# Reading a nanobody interface with a bacterial DUF2442 domain-containing protein

The target, a bacterial DUF2442 domain-containing protein: MYWDVKTVKPLPDFRIYVEIEDGRKGIFDLKPYLDHGVFRELRDVHYFNRVGIVFGAITWPNEQDIAPETLLSEMLPVESTTPNPAPRCPPVMLTAEIVSARSSPAS

The starting nanobody (VHH): EVQLVESGGGLVQPGRSLTLSCAASGFTLSGQSNGWYRQAPGKQRELVAAILRSGPRYADSVKGRFTISRDNAKNSIYLQMNSLRPEDTALYYCAANAPGILYTYWGQGTQVTVSS

The site consists mostly of target loops. The target's Phe55 lies among binder residues Ser33, Tyr37, Leu47, Ala50 and Ala95, while its acidic Glu63 and Asp65 meet polar groups on the binder's CDR loops. Numbering is sequential along each chain and follows no antibody scheme. All structures and binding effects here are model predictions, so experiments might show something different.

Each step makes one mutation in the baseline, the best binder so far.

## CDR2 and CDR3 against the target's loops

The first step is R57N. The binder's Arg57 forms a salt bridge with target Asp65 and rests against target Trp3, Ala57 and Pro68. Computed binding goes down sharply. The variant has no reliable pose to inspect, but a short, neutral asparagine presumably replaces neither the charge nor the reach of arginine.

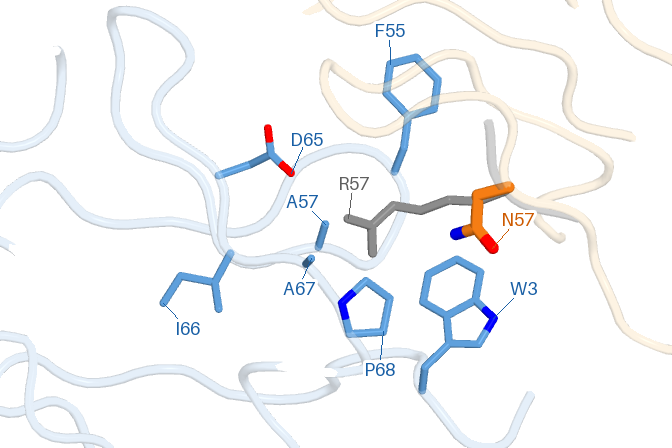
R57N on the baseline pose near target Trp3, Asp65 and Pro68, with the old side chain gray, the new one orange and target residues blue. Throughout, dashed lines are the polar contacts of just the one model drawn; a bond that most other predictions lack is treated as absent in the text.

A95L changes a CDR3 alanine that sits against target Phe55. The mutation is predicted to be very damaging. Again the complex cannot be modelled with confidence, though a likely explanation is that leucine takes space the phenyl ring needs.

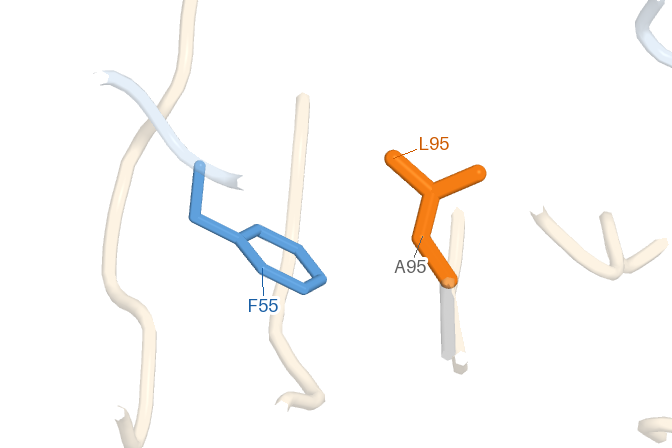
A95L on the baseline pose, beside target Phe55.

Further along CDR3, I101T replaces an isoleucine that only grazes target Pro61. It comes out ahead in the prediction and becomes the baseline. Binder Thr101 makes a backbone-to-backbone hydrogen bond with Pro61, and its neighbor Leu102 gains contact with target Val54. Since the bond uses the main chain, threonine probably helps by letting the loop settle differently.

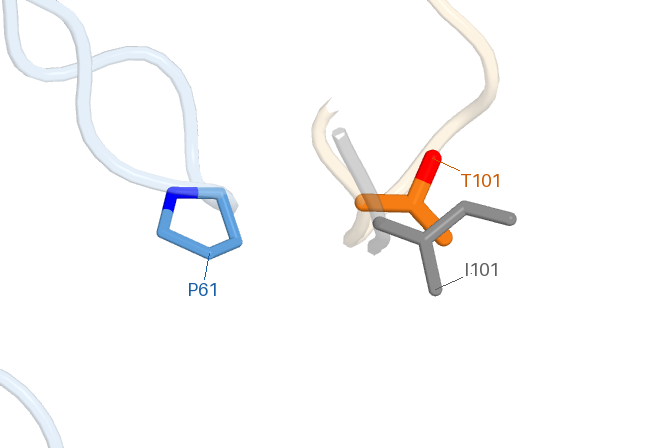
I101T next to target Pro61.

In CDR2, L52Y swaps out a leucine lying against target Asp65. This variant underperforms badly in silico. Tyr52 touches target Phe55, Ala57 and Asp65 and hydrogen-bonds to the Phe55 backbone, but the pose shifts. Although other contacts form too, binder Ser54 loses target Ala67 and binder Arg57 loses target Ala57. The bulky ring may displace CDR2, so extra contacts need not mean a better fit.

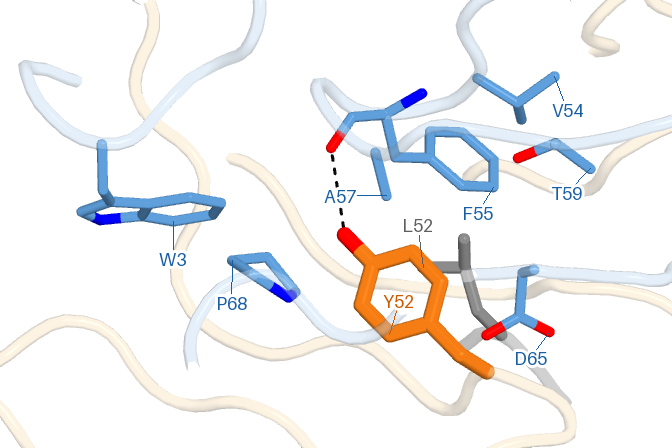
L52Y among target Phe55, Ala57 and Asp65.

## CDR1 and the surroundings of target Glu63

N34V alters a CDR1 asparagine in marginal contact with target Phe55. Computed binding goes up, and the baseline is now I101T+N34V. Val34 is just as peripheral, so the contacts do not explain the gain. Valine's preference for extended backbones might steady this part of the binder.

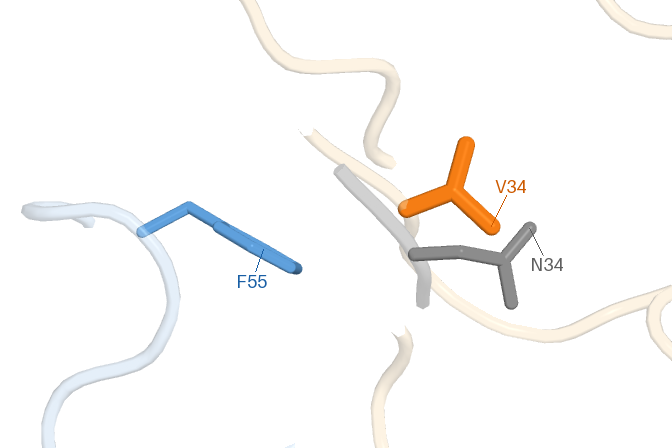
N34V near target Phe55.

Nearby, Q32R replaces a glutamine that brushes target Glu63. It is predicted to diminish binding. Arg32 also only brushes Glu63, with no salt bridge, and binder Leu47 loses contact with target Met1. Simply placing a positive charge near an acid is apparently not enough.

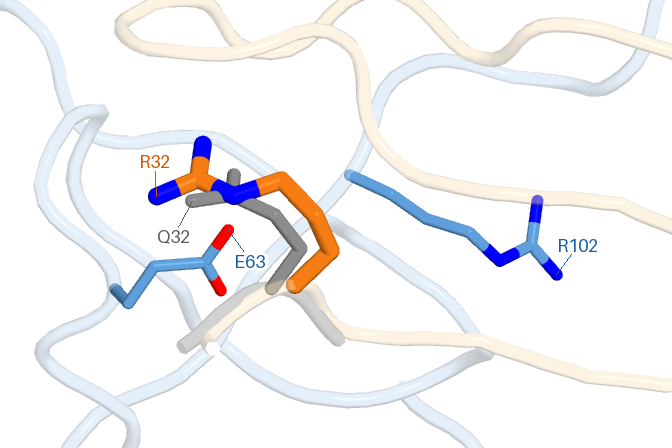
Q32R with target Glu63 and Arg102.

N97D acts on a CDR3 asparagine that leans on target Val54 in the current baseline. The variant comes out far behind in the prediction. Asp97 keeps that contact but also presses against target Glu63, and binder Leu47 loses target Met1. Repulsion between the two carboxylates is the likely cause.

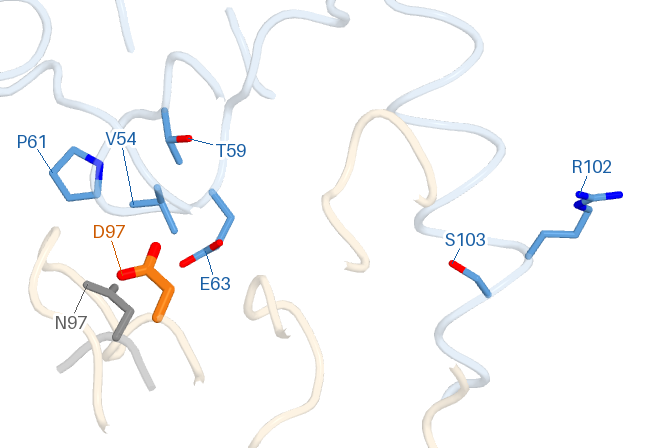
N97D with target Val54 and Glu63.

## CDR2 near target Met1 and Asp65

Y58W exchanges one aromatic residue for another where the binder only skims target Met1 and Trp3. It is predicted to be tolerated, with essentially no change, and the baseline keeps tyrosine. Trp58 skims the same residues, which suggests that the larger ring finds little more to grip.

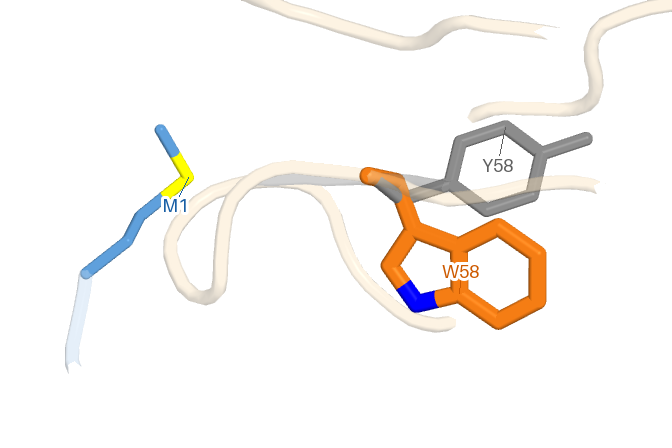
Y58W beside target Met1.

S54R replaces a serine that hydrogen-bonds to target Asp65 through both backbone and side chain, and also touches target Ala67. Computed binding goes down steeply. Arg54 does form a salt bridge with Asp65, but the serine's bonds vanish, the pose moves, and binder Ser33 loses its hydrogen bonds to target Glu63. This close approach seems to need a small residue more than a complementary charge.

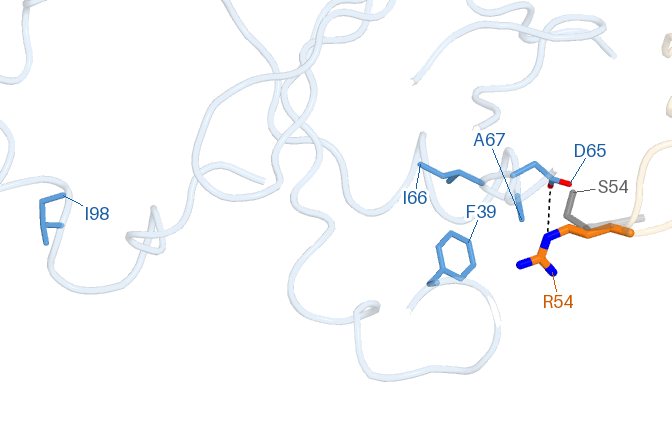
S54R with target Asp65, Ile66 and Ala67.

## Positions facing target Phe55 and Val38

T104L changes a CDR3 threonine that has no consistent contact with the target. The mutation is predicted to boost binding and is carried forward, giving I101T+N34V+T104L. Leu104 reaches target Phe55, probably adding nonpolar cover to the ring from a position with room to spare.

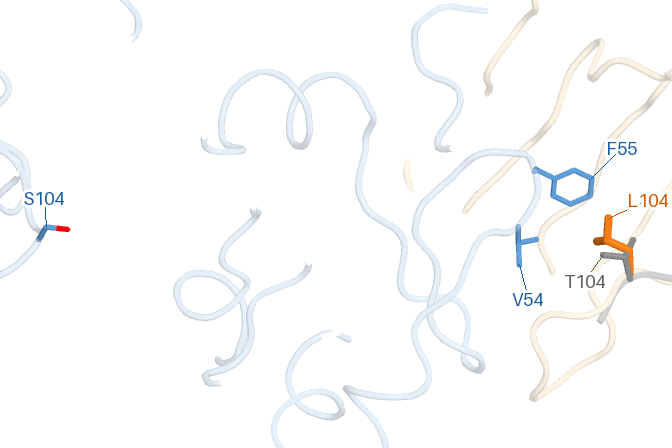
T104L near target Val54 and Phe55.

R53Y removes a CDR2 arginine that contacts target Val38, hydrogen-bonds to the backbone of target Glu63, and bonds to target Asp65 through its own backbone. The variant underperforms in silico. Tyr53 keeps the Val38 and Asp65 interactions and adds contact with target Arg102, but the Glu63 bond is gone. That loss, along with the loss of positive charge beside an acidic loop, plausibly accounts for the drop.

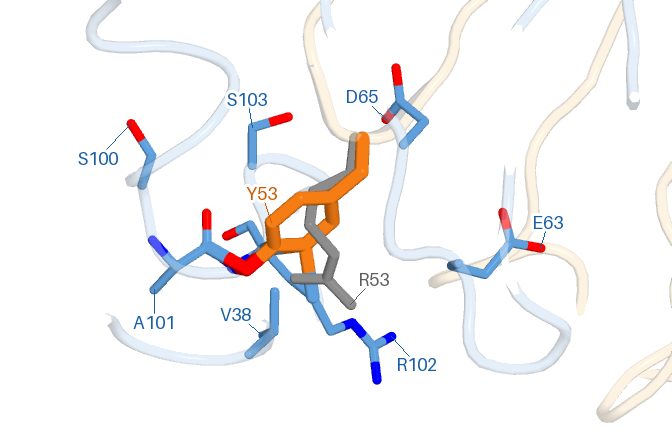
R53Y among target Val38, Glu63, Asp65 and Arg102.

A95I returns to the CDR3 alanine against target Phe55. It comes out behind in the prediction. Ile95 still touches the ring, but binder Arg57 loses its salt bridge to target Asp65. Taken with A95L, this suggests that extra bulk here disturbs how the target sits.

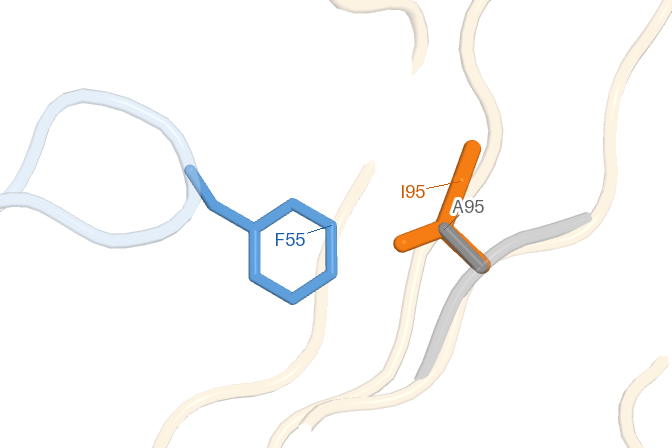
A95I beside target Phe55.

G35V adds a side chain at a CDR1 glycine in faint contact with target Phe55. The change is predicted to be severely damaging. No trustworthy pose emerges, so the reason is uncertain: valine may crowd the ring or strain the binder locally.

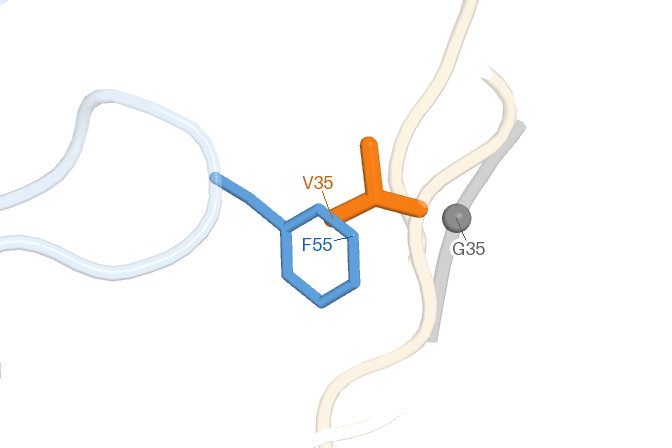
G35V on the baseline pose, beside target Phe55.

## The flanks of CDR2

A50L enlarges another binder alanine that lies against target Phe55. Computed binding goes down. Leu50 still meets the ring, but the binder shifts, breaking the hydrogen bonds from its Ser54 to target Asp65 and from its Ser33 side chain to target Glu63. New contacts, including a salt bridge from binder Arg57 to target Glu69, apparently do not compensate.

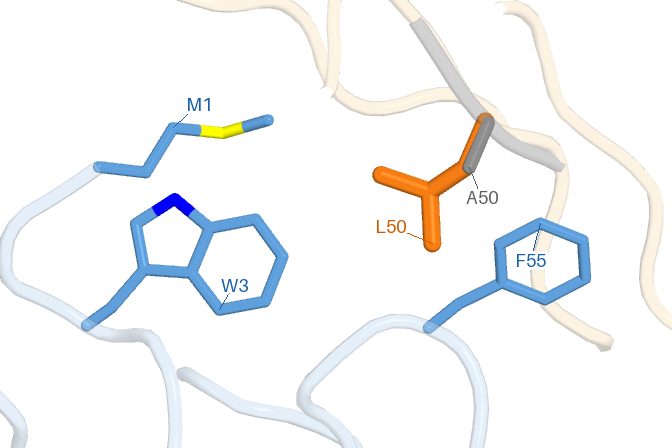
A50L with target Met1, Trp3 and Phe55.

R57H revisits the binder's Arg57, which now rests on target Ala57 and Pro68, pairs with target Asp65 and hydrogen-bonds to the backbone of target Ile66. It is predicted to diminish binding greatly. His57 touches target Trp3 and Pro68 but makes neither polar link. Like asparagine, histidine is shorter and largely uncharged, which probably explains both results.

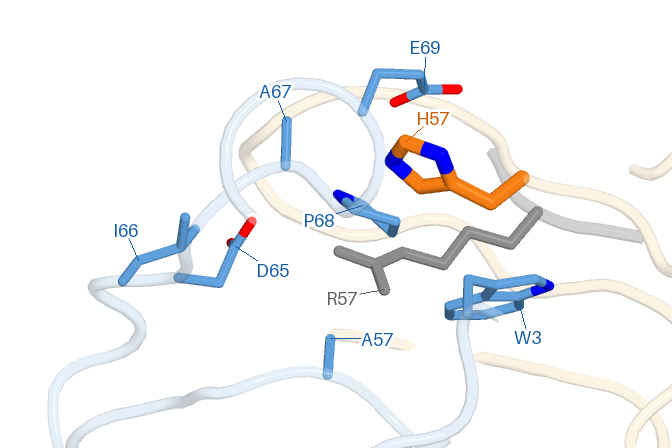
R57H among target Trp3, Asp65, Ile66 and Pro68.

A50M puts a long, flexible side chain in place of the alanine against target Phe55. It underperforms the baseline in silico. Met50 contacts target Trp3 as well as Phe55, but binder Arg53 loses its bond to target Glu63 and binder Ser54 its backbone bond to target Asp65. As with leucine, added bulk seems to cost CDR2 its hydrogen-bond geometry.

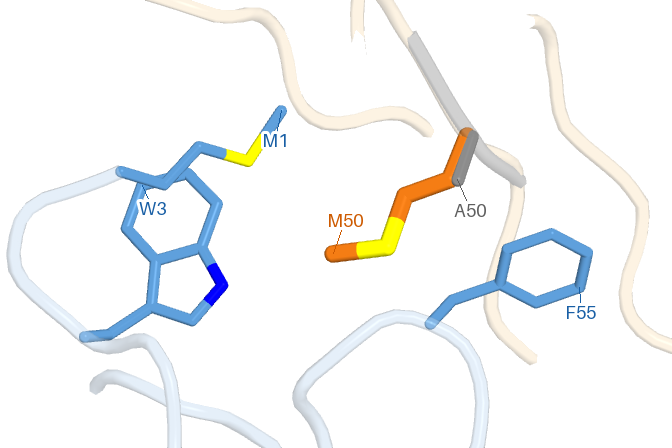
A50M with target Met1, Trp3 and Phe55.

## The interface as a whole

The best design is I101T+N34V+T104L, which comes out far ahead of the start in the prediction and has a confidently modelled interface.

Its sequence: EVQLVESGGGLVQPGRSLTLSCAASGFTLSGQSVGWYRQAPGKQRELVAAILRSGPRYADSVKGRFTISRDNAKNSIYLQMNSLRPEDTALYYCAANAPGTLYLYWGQGTQVTVSS

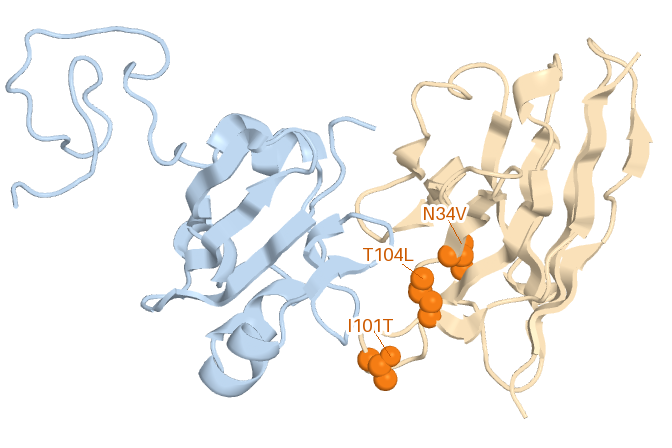
The final complex, with the target pale blue, the binder pale orange and the side chains changed by I101T+N34V+T104L as orange spheres.

The predictions favor a binder that surrounds target Phe55 without crowding it. Binder Tyr37, Leu47 and Leu104 supply aromatic and aliphatic cover, while Gly35, Ala50 and Ala95 are best left small. They also favor valine at binder position 34, for reasons the contacts leave open, and threonine at 101, whose backbone meets target Pro61 while binder Leu102 lies across target Val54, Thr59, Trp60 and Pro61.

At target Glu63 and Asp65, the predictions favor precise hydrogen bonding from the binder's small Ser33 and Ser54 and its long, positive Arg53 and Arg57, with leucine preferred to tyrosine at 52. They argue against an acid at binder position 97, a shorter side chain at 57, and any bulk that gains a local contact by pulling this polar network apart.